The target is Immunity protein 50.

Target sequence: MRITLTALHSDPSSALWVDFRCAFGEGRGQWLGAPPQVAQEHEVELSLEDEFRWQHNLWASAGPEPQMTRDKDGLHITGQLLQVDEDGGAALAIGASIILLSVQGCTRPLPGFISLLARQVSLQPLAL

Starting nanobody, numbered sequentially along its chain: QVQLQESGGGLVQPGGSLRLSCAASGTTRPLKVLGWYRQAPGKERELVASITIDGYPLYAESVEGRFTISRDNVKNTLYLQMNSLKPEDTAMYYCRDFFSKSWGQGTQVTVSS

All structures and outcomes here are computed predictions of the binding interface, not measurements.

The first trial puts methionine in place of Phe99 in the binder's CDR3, where the ring rests against the target's Gly89, Ala90 and Leu100. The change is predicted to be harmful. Methionine keeps only the Leu100 contact, probably because a thin chain covers the small glycine and alanine less well than a flat ring. Phe99 stays.

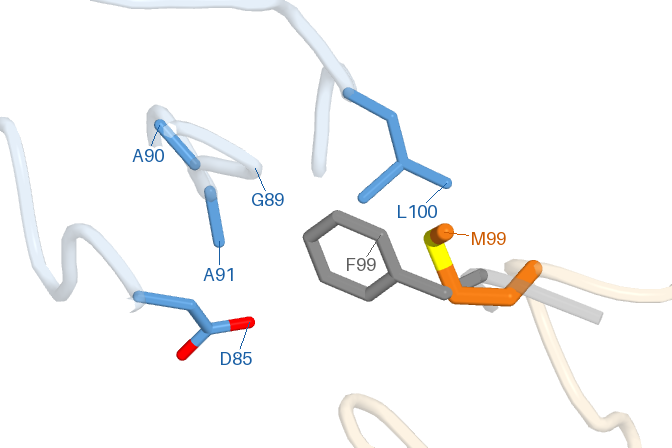
Methionine (orange) in place of Phe99 (gray), with the target's Gly89, Ala90 and Leu100 in blue. Only one of the repeated predictions is pictured each time, with dashes for its possible hydrogen bonds; the description keeps to bonds found in a majority of the models.

Next comes leucine in place of Tyr56, a CDR2 residue that hydrogen-bonds to the target's Gln80 and lies against Leu82 and Pro111. This is predicted to be harmless but no improvement, so tyrosine remains. Leucine retains only Pro111, suggesting that the hydrogen bond contributes little.

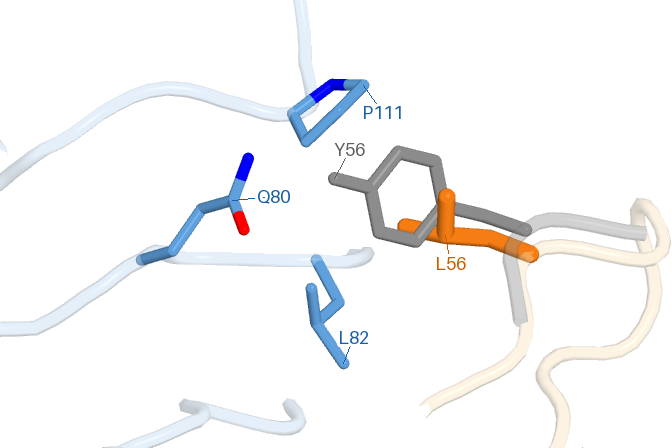
Leucine in place of Tyr56, beside the target's Gln80, Leu82 and Pro111.

The third trial pairs arginine in place of Lys32, in CDR1, with isoleucine in place of Leu58, in CDR2. The lysine forms salt bridges with the target's Asp85 and Asp87, while the leucine touches its Leu82. Together they are predicted to be helpful, and both are carried forward. Arginine preserves the bridges, and isoleucine adds the target's Ala96. That extra nonpolar contact may matter, though neither change is tested alone.

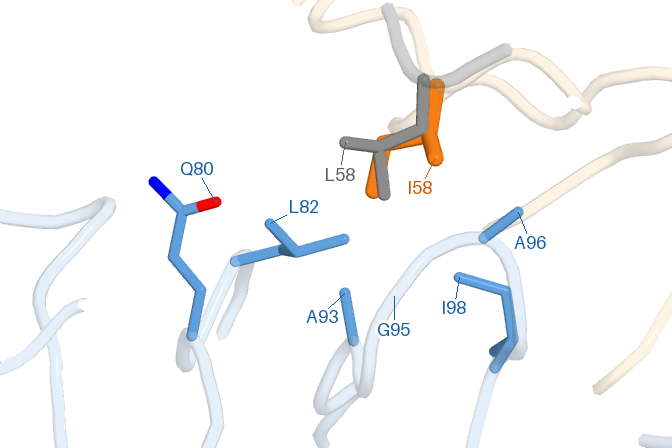
Isoleucine in place of Leu58, near the target's Leu82 and Ala96.

Valine in place of Ile58 then shortens the side chain touching the target's Leu82 and Ala96. The predicted effect is neutral, and isoleucine stays. Valine holds both contacts, so the extra carbon appears dispensable.

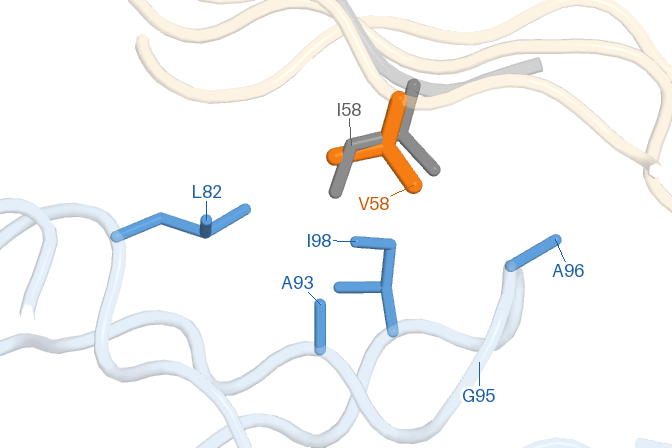
Valine in place of Ile58, near the target's Leu82 and Ala96.

Two CDR2 changes follow: asparagine in place of Tyr56 and threonine in place of Tyr59. The first tyrosine meets the target's Gln80, Leu82 and Pro111, while the second only grazes Ala96. The pair is predicted to be very harmful and is dropped. Threonine still grazes Ala96, but asparagine loses the hydrogen bond and hardly reaches Leu82 or Pro111. Lost nonpolar contact at position 56 is a plausible cause, although threonine may contribute.

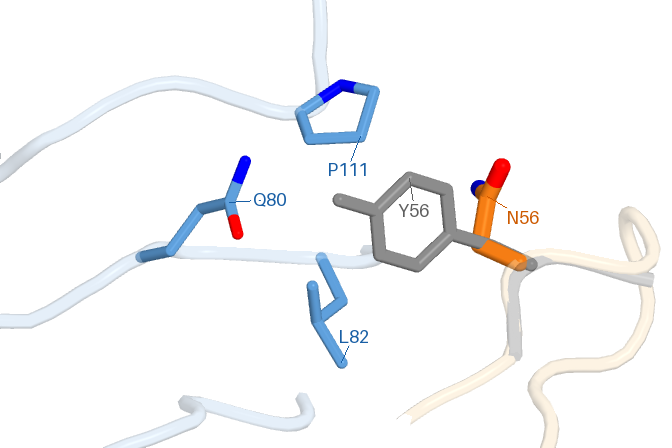
Asparagine in place of Tyr56, with the target's Gln80, Leu82 and Pro111.

The next trial combines serine in place of Arg32, which bridges to the target's Asp85 and Asp87, with leucine in place of Ile58, which touches its Leu82 and Ala96. The combination is predicted to be harmless, without gain, and is not kept. Serine hydrogen-bonds to the target's Gln83 and Asp85, leucine gives up Ala96, and the binder's Phe98 leaves the target's Glu45. The salt bridges seem replaceable, perhaps because water competes for such charges.

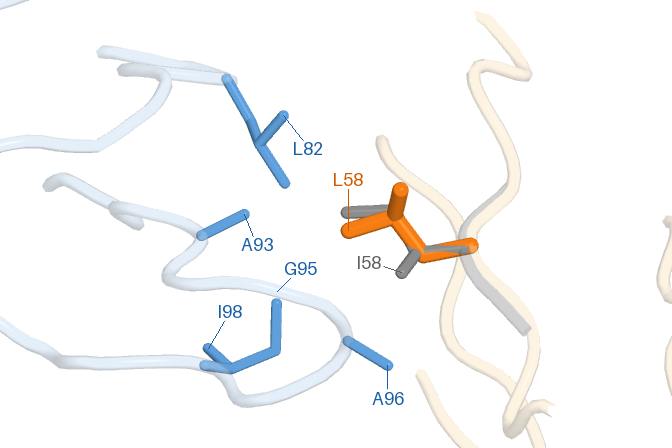
Leucine in place of Ile58, with the target's Leu82 and Ala96.

Lysine in place of Arg29, a CDR1 residue with no lasting target contact, is tried with methionine in place of Tyr56, the partner of the target's Gln80, Leu82 and Pro111. These changes are predicted to be harmful, and neither is retained. Lysine likewise finds no regular partner, while methionine touches Leu82 and Pro111 without the hydrogen bond. Since leucine loses that bond harmlessly, the contacts do not explain this result.

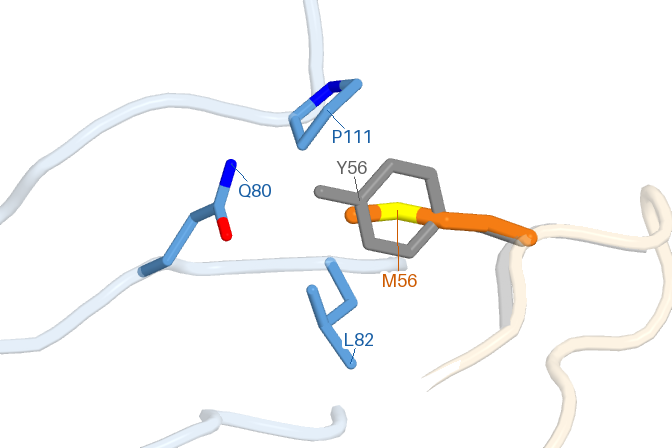
Methionine in place of Tyr56, beside the target's Gln80, Leu82 and Pro111.

Another trial uses phenylalanine in place of Tyr56 and tryptophan in place of Phe99. On the target, the old tyrosine meets Gln80, Leu82 and Pro111, and the old phenylalanine covers Gly89, Ala90 and Leu100. The exchange is predicted to be harmless, leaving the best design so far unchanged. The Gln80 bond goes, but both new rings keep the nonpolar contacts, and the binder's Ile58 gains the target's Ala93. Covering these patches may matter more than which ring does it.

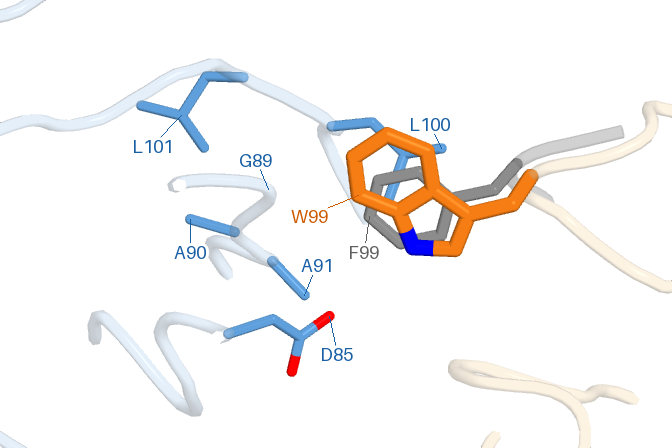
Tryptophan in place of Phe99, with the target's Gly89, Ala90 and Leu100.

Methionine in place of Ile53, whose backbone hydrogen-bonds to the target's Gln83, comes with glutamate in place of Phe99, the ring over its Gly89, Ala90 and Leu100. Predicted to be harmful, the pair is discarded. Methionine loses the backbone bond, and glutamate only brushes Leu100. The binder's Val33, Thr52 and Ile58 gain contacts, while its Phe98 loses one. A negative charge probably suits this nonpolar patch near the target's Asp85 poorly, but either change could be responsible.

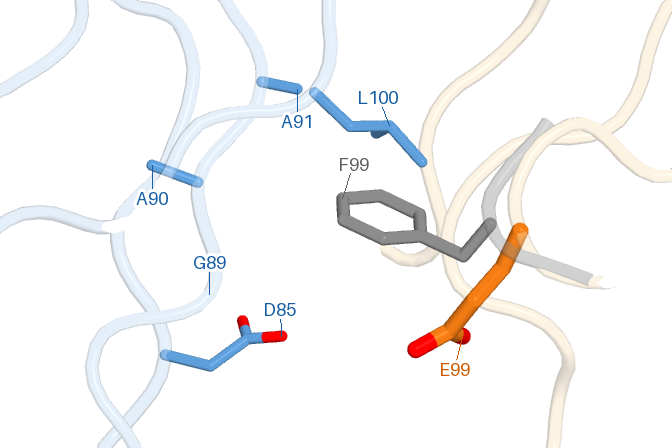
Glutamate in place of Phe99, near the target's Asp85, Gly89, Ala90 and Leu100.

In CDR1, leucine in place of Val33 enlarges a residue that lightly touches the target's Gln83, Ala91 and Ile98. This change is predicted to be helpful and joins the best design so far. Leucine's contacts are also faint, now with Ala91, Ile98 and Leu100. These wholly nonpolar neighbours may suit it, though such light contacts explain little.

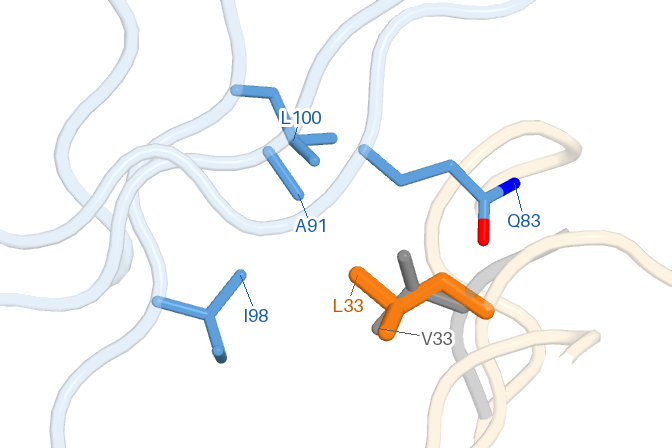
Leucine in place of Val33, with the target's Gln83, Ala91, Ile98 and Leu100.

Proline in place of Ile58 revisits the contact with the target's Leu82 and Ala96. It is predicted to be very harmful, so isoleucine remains. Proline keeps Leu82 and trades Ala96 for Ala93. Its rigid ring and missing backbone hydrogen may distort this end of CDR2.

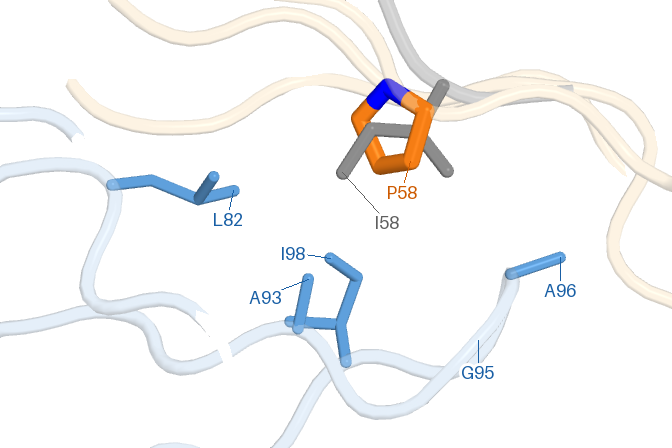
Proline in place of Ile58, near the target's Leu82, Ala93 and Ala96.

Alanine in place of Thr52 trims a CDR2 side chain that leans on the target's Leu82. The prediction is that this is strongly harmful, and threonine stays. Alanine loses Leu82 and merely skims the target's Gln83, whose hydrogen bond to the binder's Ile53 backbone also disappears. Threonine probably both supplies contact and positions the loop.

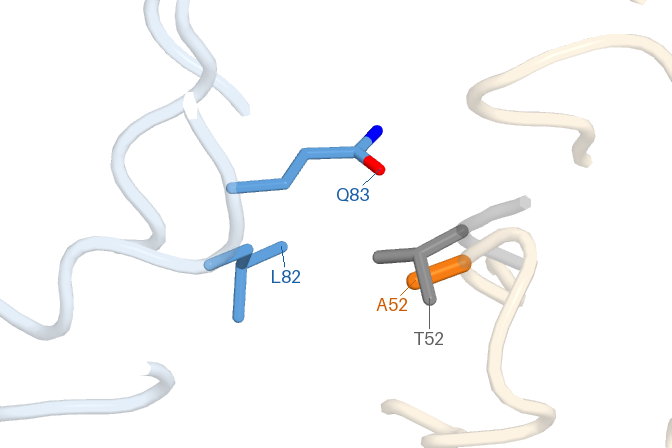
Alanine in place of Thr52, beside the target's Leu82 and Gln83.

With phenylalanine in place of Ile58, a ring replaces the branched chain against the target's Leu82 and Ala96. This is predicted to be very harmful and is set aside. The ring contacts Ala93 instead, and the binder's Ser50 parts from the target's Ile98. The site seems too tight for this bulk.

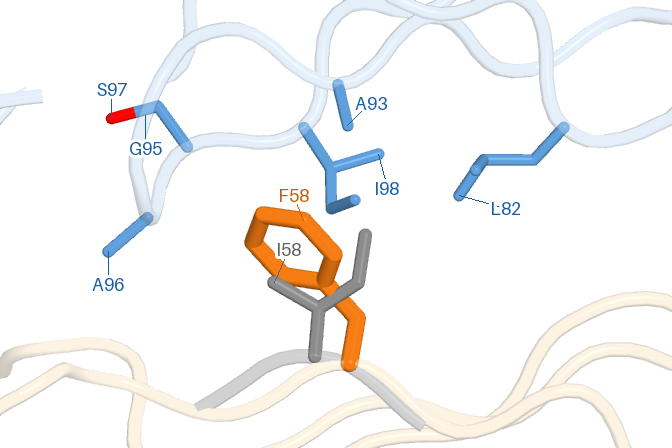
Phenylalanine in place of Ile58, with the target's Leu82, Ala93, Ala96 and Ile98.

Glycine in place of Arg32 removes the side chain that bridges to the target's Asp85 and Asp87. The change is predicted to be helpful and is adopted. Glycine scarcely touches the target's Gln83 and Asp85, but the binder's Leu33 and Leu47 now settle against the target's Ile98, and Phe99 of CDR3 reaches Asp85. Less bulk or a freer backbone may let these neighbours fit more closely, outweighing the lost salt bridges.

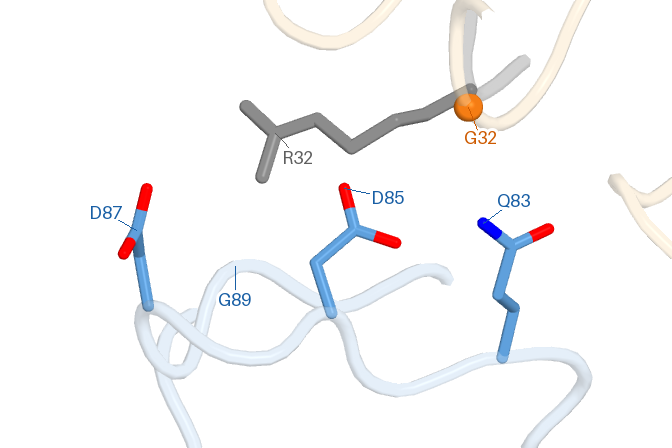
Glycine in place of Arg32, near the target's Gln83, Asp85 and Asp87.

Proline in place of Leu33 alters a residue now resting on the target's Ile98. The predicted effect is very harmful, so leucine is kept. Proline contacts the target's Ala91 instead, while the binder's Leu47 loses Ile98 and its Phe99 loses Ala91. A constrained backbone may upset the fit of several residues at once.

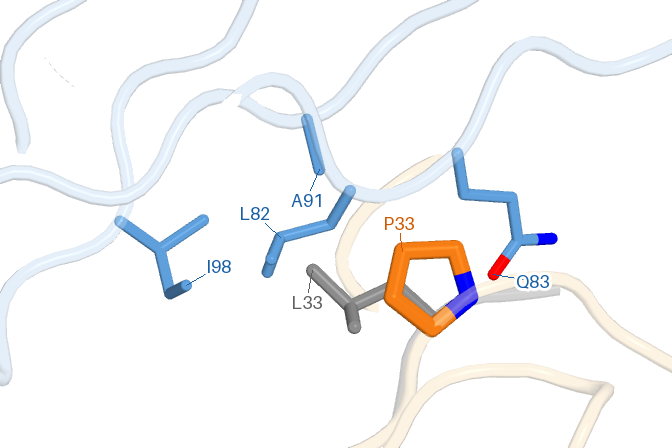
Proline in place of Leu33, with the target's Ala91 and Ile98.

Proline in place of Leu33 is then combined with aspartate in place of Tyr56. The leucine touches the target's Ile98, and the tyrosine its Gln80, Leu82 and Pro111. This pairing is predicted to be very harmful and is dropped. Both new residues make only glancing contacts, and the binder's Leu47 and Phe99 lose the same partners as before. Aspartate probably fits the nonpolar patch poorly, but proline alone is very harmful in the predictions, so aspartate's share is unclear.

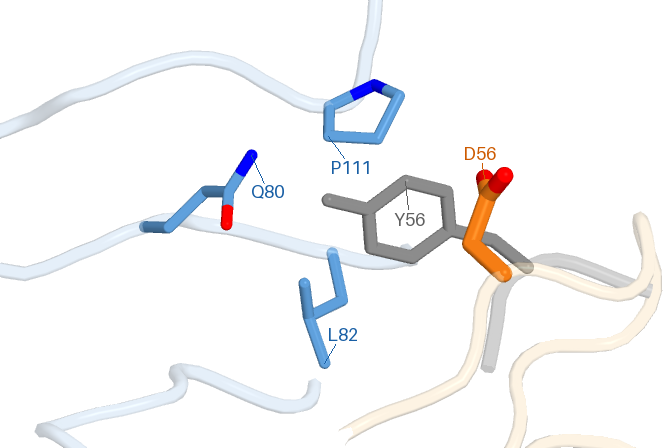
Aspartate in place of Tyr56, beside the target's Gln80, Leu82 and Pro111.

The best design overall has glycine in place of Lys32, leucine in place of Val33 and isoleucine in place of Leu58. It is predicted to be far better than the start, with a confidently modelled interface.

Final sequence: QVQLQESGGGLVQPGGSLRLSCAASGTTRPLGLLGWYRQAPGKERELVASITIDGYPIYAESVEGRFTISRDNVKNTLYLQMNSLKPEDTAMYYCRDFFSKSWGQGTQVTVSS

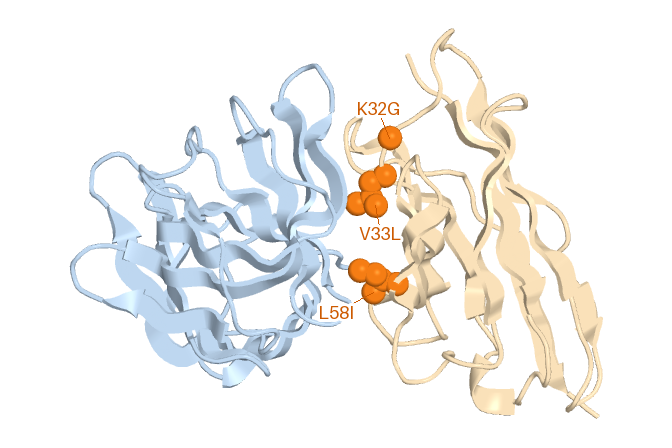
The final complex, with the target pale blue, the binder pale orange and its changed residues 32, 33 and 58 as orange spheres.

Against this target, the predictions favor close nonpolar cover of its Leu82 and Ile98. The binder's Thr52, Tyr56 and Ile58 gather around the first, and its Leu33, Leu47, Ser50 and Phe98 around the second. Polar links join the binder's Ile53 backbone to the target's Gln83, and its untested Glu44 and Arg96 to the target's Glu43 backbone and Glu45, respectively.

In the binder, the predictions favor glycine at 32, leucine at 33, threonine at 52, an aromatic ring or leucine at 56, isoleucine or valine at 58, and an aromatic ring at 99. They disfavor proline at 33 or 58, phenylalanine at 58, alanine at 52 and methionine at 99. Short polar residues at 56 and glutamate at 99 also look unfavorable, though only paired changes test them. Salt bridges from position 32 appear worth giving up when the surrounding nonpolar residues fit better without them.